# Nanobody mutations against a Bacillota AAA domain-containing protein

The target was an AAA domain-containing protein from Bacillota, possibly a single domain of it.

Target sequence: MIKAIENALKSMGQRKVLFIIGDHLIGKTKLIKEFLKNNYGEENIHKHYIDVGIYIKDRVNKGYLDTYEIYPEEFKADAEVFFKELVDEKYNDSNIIVFDHMEFLLSEKYTGWIRILDKKAMEENTAIVIVPSEYKDSLPLRAYKYIEM

Starting nanobody: EVQLVESGGGLVQPGGSLRLSCAASGFTFKYYNMYWVRQAPGKGLEWVATIVSVSDSTYYVDSVKGRFTISRDNAKKSLYLQMNSLRAEDTAVYYCARRDFVRVGGKLYRDPTIYRGQGTLVTVSS

Predicted structure:
């Protein structure tokens, strides 16, 4: 699996967004961290890896919880703003970033967060996005490379 | 000063359509998420739709999905709501709204303050 990631990264064109798709608990996070360790060293994993779920949860203030509980789709809209901020910050650290735990942004209908990544890919950056299998059919996979675990 | 002016409301039969407009001034429109909210008679504010400034992604409350379309024109500093297949329960005053994000301790949070206009009345009745 690590070699498949390496080969996919070498074969990508200018749209450098790679999806890694697999069921929950199949070890996607463990796999990607081993890939990062092998390619960049254990001490540099933090420069390349981000838990998007933790990042966004940290920005949900108790004073706003009632609105989000009543209107969860409004929360997804706000999550795109938080994601844009995150993406801008992380690509200052490195030109290849792994985005894990994307569930707050994943939707059968809404793919605006992919356009945020595409803009960074046009700036010589690469994204690896970890996605649970139940969201596979909502992704524009005809336009992107992906690996199914 | 932030100003939002809604227009396009009126009386329409069930199944009809309306297009609401919102003219924005006093801020750099293209940098802000924009919202439609509504208030039915005797009810609180209900979120209807959001268009995200960074991606133009659109989000809707379940009761209007497939019937309403939010859009924006950044050059005209205008926000729109196309409402199709209108129902009696859509009767409300509709407000164009802006909400901000604030930075507290280096982290970005949603400001609970809402900027809105005076609203435009939509009445859906036989």
């Amino acid at each position: 699996m690590i070699k498949a990631i390496e080969n996919a990264l070498k074969s990508m064109g200018q749209r450098k967004v790679l999806f890694i798709i697999g069921d929950h608990l199949i070890g996607k996070t463990k796999l990607i961290k081993e890939f990062l360790k092998n390619n960049y060293g254990e001490e540099n994993i933090h420069k390349h890896y981000i838990d998007v779920g933790i990042y966004i949860k940290d920005r949900v203030n108790k004073g706003y919880l009632d609105t989000y509980e009543i209107y969860p789709e409004e929360f997804k809209a706000d999550a795109e703003v938080f994601f844009k901020e995150l993406v801008d910050e992380k690509y200052n650290d490195s030109n290849i970033i792994v985005f894990d735990h994307m569930e707050f942004l994943l939707s059968e209908k809404y793919t605006g967060w992919i356009r945020i990544l595409d803009k960074k890919a046009m700036e010589e950056n690469t994204a690896i996005v970890i996605v649970p299998s139940e969201y596979k059919d909502s992704l524009p996979l005809r336009a992107y490379k992906y690996i199914e675990m | 000063e932030v100003q939002l002016v809604e227009s396009g409301g009126g009386l329409v039969q069930p199944g009809g359509s309306l297009r609401l407009s919102c003219a924005a001034s006093g801020f750099t429109f293209k940098y802000y998420n924009m919202y439609w909210v509504r208030q039915a008679p005797g009810k609180g504010l209900e979120w209807v739709a959001t268009i995200v400034s960074v991606s133009d992604s659109t989000y809707y409350v379940d009761s209007v999905k497939g019937r309403f379309t939010i859009s924006r024109d950044n050059a005209k500093k205008s926000l729109y709501l196309q409402m199709n297949s209108l129902r009696a329960e859509d009767t409300a005053v509709y407000y164009c709204a802006r909400r901000d994000f604030v930075r507290v301790g280096g982290k970005l949070y949603r400001d609970p303050t809402i900027y809105r206009g005076q609203g435009t009345l939509v009445t859906v009745s036989s």

The site was mostly helical and rich in acidic side chains. Target residues E74, D78, E80 and E85 lay among the nonpolar A77, V81 and F82, with Y64 and Y71 in a neighbouring loop. At the start, the binder's CDR2 hydrogen-bonded to target E80, its CDR3 supplied salt bridges and nonpolar packing, and its framework rested against target Y71.

All structures and binding outcomes here came from computation, and none was measured. Numbering ran sequentially along each chain, with no antibody scheme. Each step mutated the best design so far, called the reference.

Step 1. N33W+V54N+R99H made the binder far less likely to bind, by the model. In the reference, binder N33 in CDR1 grazed target V81, V54 in CDR2 lay against target K84, and R99 in CDR3 formed a salt bridge with target E74. The variant could not be placed reliably, so its contacts were unknown. A shorter, mostly neutral histidine may have lost the charge pair, and tryptophan may have crowded the helix, but neither effect was isolated. The starting design remained the reference.

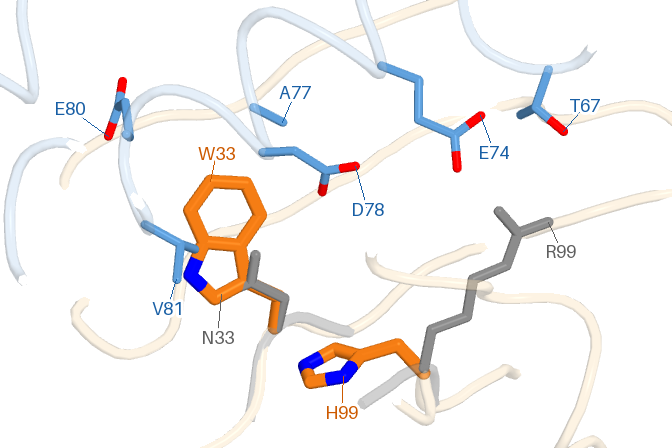
N33W and R99H, laid onto the earlier pose near target E74, D78 and V81, with old side chains gray, new ones orange and target residues blue. Throughout, dashed lines are the polar contacts of just the one model drawn; only those that persist from model to model count as bonds in the text.

Step 2. With S53N+T58I+R103Y, predicted affinity rose. In CDR3, the salt bridge from R103 to target E85 gave way to a tyrosine that both hydrogen-bonded to that glutamate and packed against it. In CDR2, position 53 had no lasting contact before or after, and I58 lost the threonine's faint touch on target Y110. Binder S55 also gained packing with target I116. The tyrosine's combination of ring and hydroxyl was a plausible contributor, although the mutations were not separated. All three were carried forward.

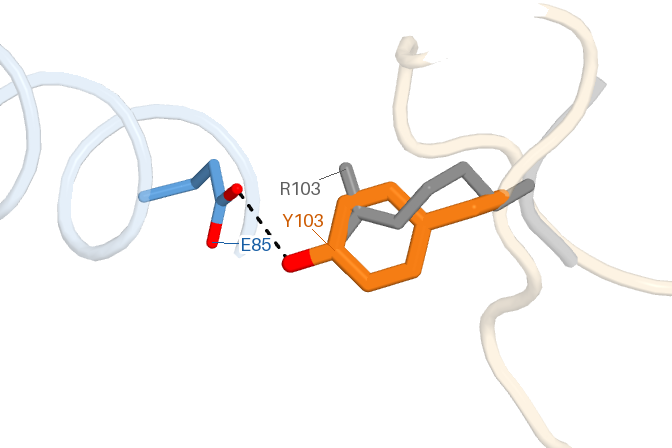
Binder mutation R103Y beside target E85.

Step 3. F29N+M34L improved the modelled interface greatly. Neither CDR1 position held a steady contact with the target in either form, but the binder shifted on the site. Binder Y31 came to lie against target V81 and E85, and binder N33 gained a hydrogen bond to target D78, while packing on target E73 and G112 was lost. The effect appeared to be indirect, perhaps a change in how CDR1 was supported that presented neighbouring side chains better. Both mutations joined the reference.

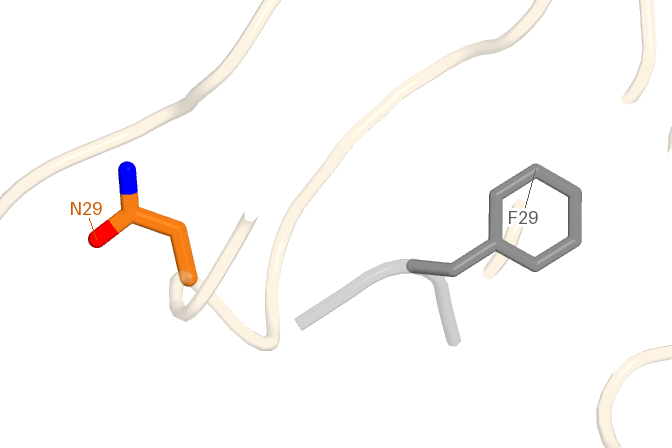
Binder mutation F29N, with the old binder laid onto the new pose and no target residue near enough to draw.

Step 4. Predicted affinity fell sharply with Y35I+S55F+S57A. In CDR2, both serines had hydrogen-bonded to target E80, and S57 also to target R115. The new F55 spread over target E80, V81, K84 and I116, whereas A57 made no lasting contact. In CDR1, Y35 had packed against target I70 and Y71, but I35 only brushed target E74. The added nonpolar surface apparently could not make up for the lost hydroxyls and loop packing. The reference was kept.

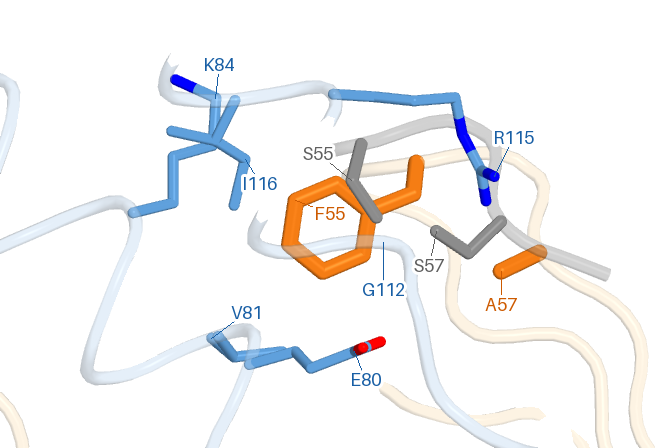
S55F and S57A among target E80, V81, K84, R115 and I116.

Step 5. N33T+I114E left the binder about as likely to bind, by the model. Binder T33 gave up the hydrogen bond to target D78 and only skimmed A77 and V81. In CDR3, E114 lost the packing that isoleucine had made with target Y68 and I70. The pose moved, loosening contact with target Y71 while binder K30 and Y31 reached target D88 through a salt bridge and a hydrogen bond. Gains at one end of the site may have offset losses at the other. Neither mutation was retained.

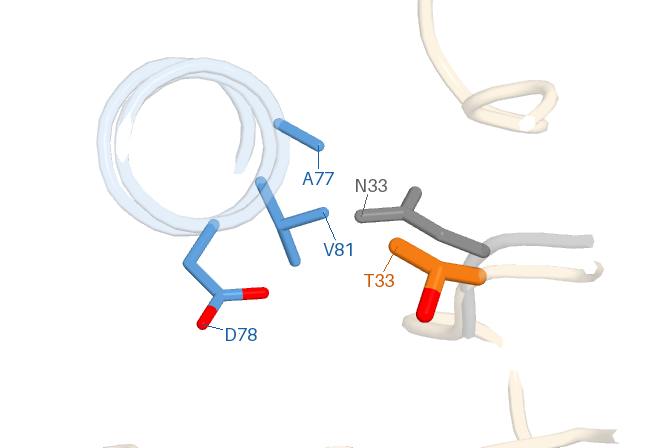
N33T with target A77, D78 and V81.

Step 6. After Y35W+V54W+F101M, the modelled interface deteriorated severely. Each mutation replaced a packing residue: binder Y35 on target I70 and Y71, binder V54 on target V81 and K84, and F101 of CDR3 on target D78, V81 and F82. No dependable pose emerged for the variant. The tryptophans may have been too bulky, or flexible methionine a poor substitute for a flat ring. The reference stood.

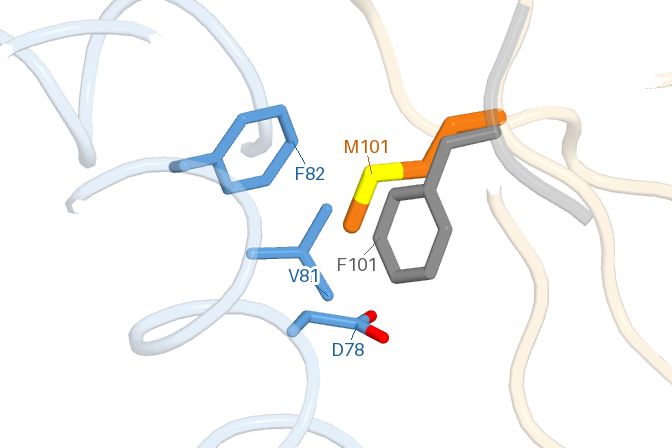
F101M shown against target D78, V81 and F82.

Step 7. F101N+R110Y brought a large fall in predicted affinity. Binder R110 in CDR3 had formed salt bridges with target E74 and D78 and a hydrogen bond with T67. Its tyrosine replacement hydrogen-bonded to target D78 and packed on D78 and F82, but carried no charge. Binder N101 left the phenylalanine's patch for target E85, and the pose shifted. The new hydrogen bonds probably could not replace a cation between two acids and a ring on nonpolar surface. The pair was discarded.

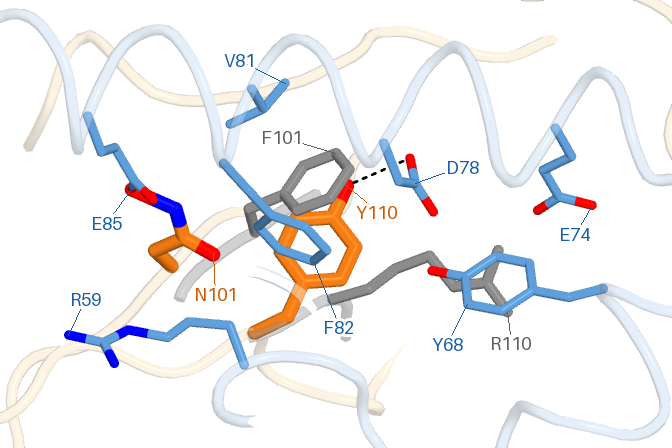
R110Y and F101N with target residues including E74, D78, F82 and E85.

Step 8. The modelled interface was about as good with N33Y+I58T+I114E as without. Binder Y33 kept a hydrogen bond to target D78, added one to E74, and lay along E74, A77 and D78. Binder E114 exchanged packing on target Y68 and I70 for a hydrogen bond to Y71, while position 58 stayed out of steady contact. Elsewhere, binder T50 lost its own bond to target Y71. Position 33 could evidently hold an aromatic ring, but its extra contacts brought no net gain in this combination, and the reference was unchanged.

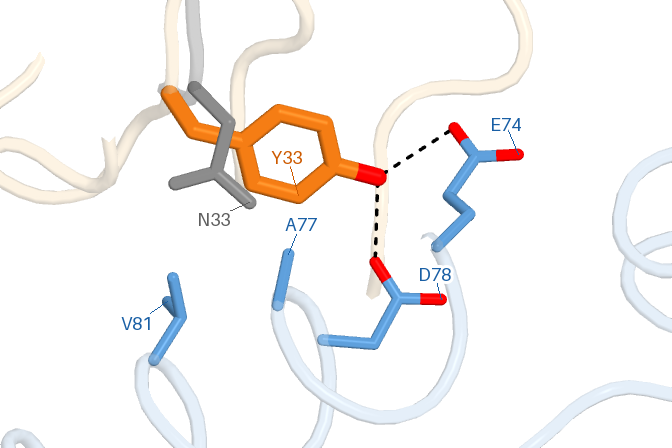
N33Y alongside target E74, A77, D78 and V81.

Step 9. Y35F+L108V+Y109F was less likely to bind, by the model. The CDR3 contacts largely survived: V108 still met target E85, and F109 kept target R59 and added K62. Binder F35, however, lost the packing on target I70 and Y71 and was left just touching E74. The bond from binder T50 to target Y71 also disappeared, as did the packing of binder Y103 on target E85. This suggested, without isolating it, a role for the Y35 hydroxyl in seating the binder against the target loop. The mutations were dropped.

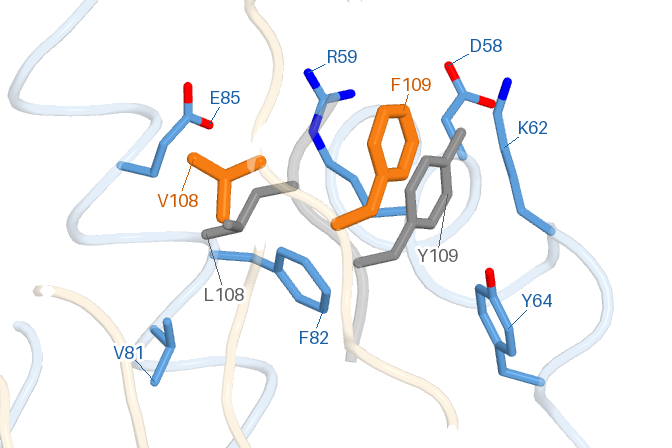
Y109F and L108V near target R59, K62, F82 and E85.

Step 10. Predicted affinity held roughly level with Y103N+V104L. Binder N103 lost the tyrosine's hydrogen bond and packing with target E85, and its CDR3 neighbour at 104 made no steady contact as either residue. The backbone of binder L108 picked up a hydrogen bond to target E85, which may have compensated. Tyrosine at 103 thus seemed dispensable in this background, a caution against crediting it alone for step 2. The reference stayed as it was.

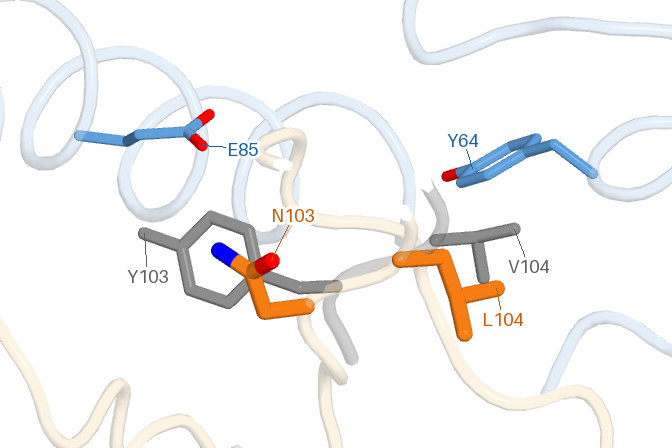
Y103N and V104L with target Y64 and E85.

Step 11. S55F+L108G caused the modelled interface to deteriorate greatly. Binder S55 had bonded to target E80 and packed on I116, but this time F55 found no stable partner. Binder G108 traded side-chain packing on target E85 for backbone hydrogen bonds to R59 and E85. The binder moved, and CDR1 lost the Y31 and N33 contacts gained in step 3. Removing a hydroxyl from CDR2 while making CDR3 more flexible may have unseated it. Neither mutation was kept.

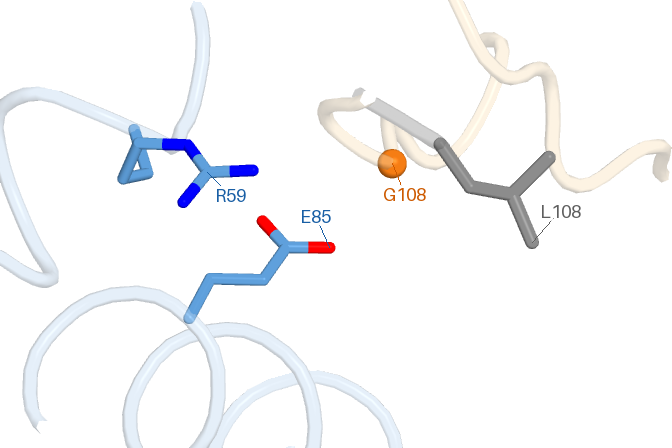
L108G near target R59 and E85, with the old binder laid onto the new pose.

Step 12. By the model, F101I+D111P was far less likely to bind. Binder F101 had covered target D78, V81 and F82, whereas D111, also in CDR3, had no lasting target contact. The variant's placement was too uncertain to read contacts from. Branched isoleucine may have fitted the patch poorly, or proline may have distorted the backbone next to binder R110. The reference was retained.

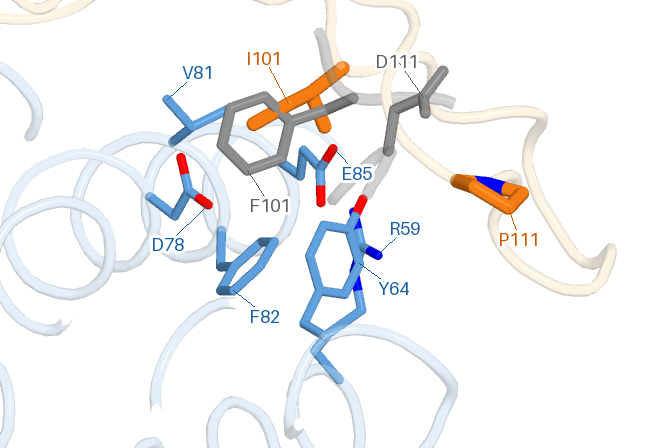
F101I and D111P with target residues including Y64, D78, V81 and F82.

Step 13. With F101K+V104Y, predicted affinity fell steeply. The model settled on no trustworthy arrangement of the complex. Lysine at binder 101 offered a charge suited to target D78, but removed the ring that had covered V81 and F82. That loss was a likely cause, although an effect of tyrosine at the previously non-contacting binder position 104 could not be excluded. The variant was set aside.

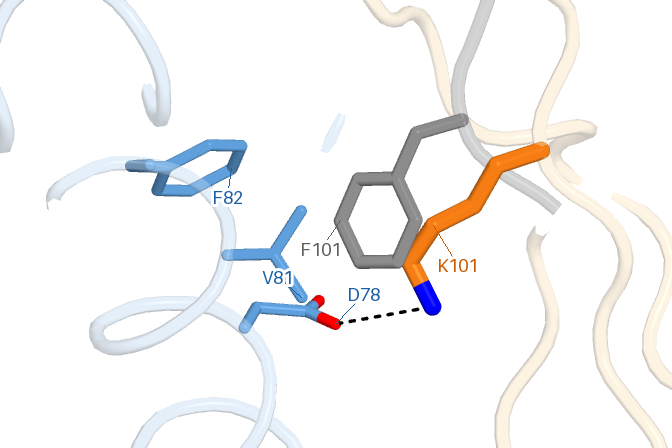
F101K beside target D78, V81 and F82.

Step 14. N33I+T113I made little difference to predicted affinity. Binder I33 replaced the hydrogen bond to target D78 with packing on A77, D78 and V81, and position 113 in CDR3 remained without a steady partner. As in step 5, binder K30 and Y31 reached target D88 while packing on target I70 and Y71 was lost. Position 33 again appeared tolerant, but the reference was not replaced.

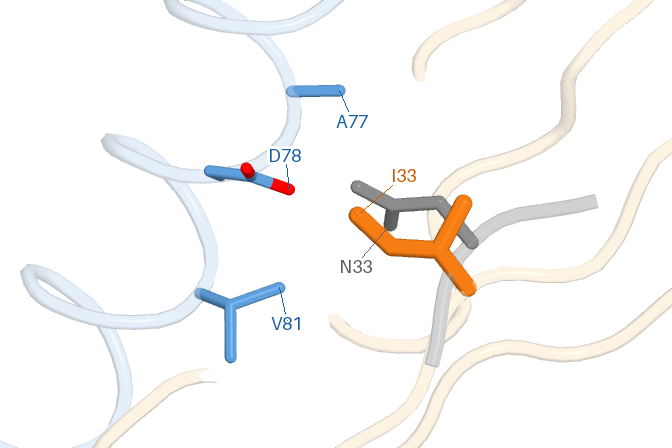
N33I next to target A77, D78 and V81.

Step 15. The modelled interface deteriorated markedly with S55K+F101Y. Binder K55 formed a salt bridge with target E80 in place of the serine's hydrogen bond and its packing on I116. Binder Y101 kept the ring's packing and added a hydrogen bond to target D78. These local contacts did not explain the result. The pose shifted, however, taking binder Y31 off target V81 and E85 and binder Y35 off target I70, so the larger side chains may have been accommodated at CDR1's expense. Both mutations were rejected.

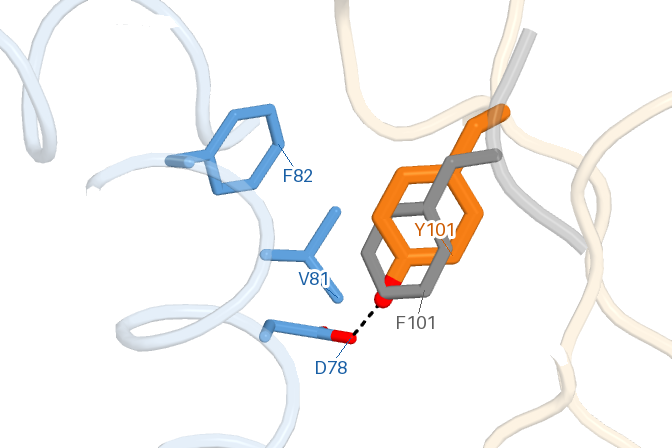
F101Y with target D78, V81 and F82.

The best design overall was the reference from step 3, which carried F29N+M34L+S53N+T58I+R103Y. Its interface was confidently predicted, and by the model it was far more likely to bind than the starting nanobody.

Final sequence: EVQLVESGGGLVQPGGSLRLSCAASGFTNKYYNLYWVRQAPGKGLEWVATIVNVSDSIYYVDSVKGRFTISRDNAKKSLYLQMNSLRAEDTAVYYCARRDFVYVGGKLYRDPTIYRGQGTLVTVSS

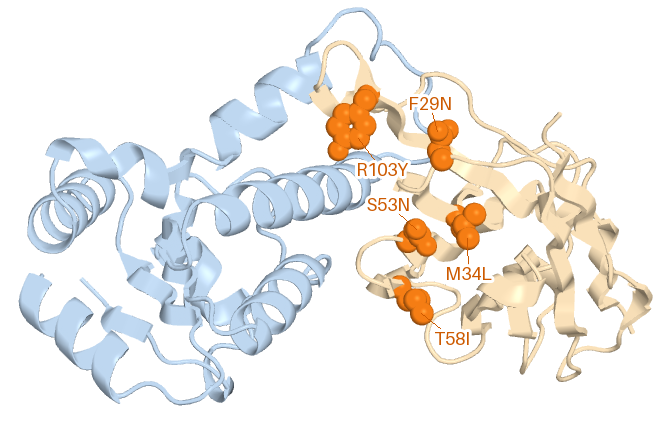
The whole final complex, with the target pale blue, the binder pale orange and side chains that differ from the start as orange spheres.

The predictions favored a binder that covered the target's nonpolar patch and supplied partners for the acids around it. In CDR3, this meant phenylalanine at 101 over target V81 and F82, arginine at 99 for target E74, and arginine at 110 for target E74 and D78. In CDR2, small hydroxyl side chains at 55 and 57 served target E80. In CDR1, Y35 met target I70 and Y71, and Y31 met target V81 and E85 once N29 and L34 had been introduced together. Binder positions 33 and 103 accepted more varied chemistry.

The predictions disfavored every variant that replaced binder F101 or Y35, enlarged S55, or removed R99 or R110, although each of these changes came with other mutations. They also argued against adding local contacts at the cost of the wider fit between CDR1 and the target.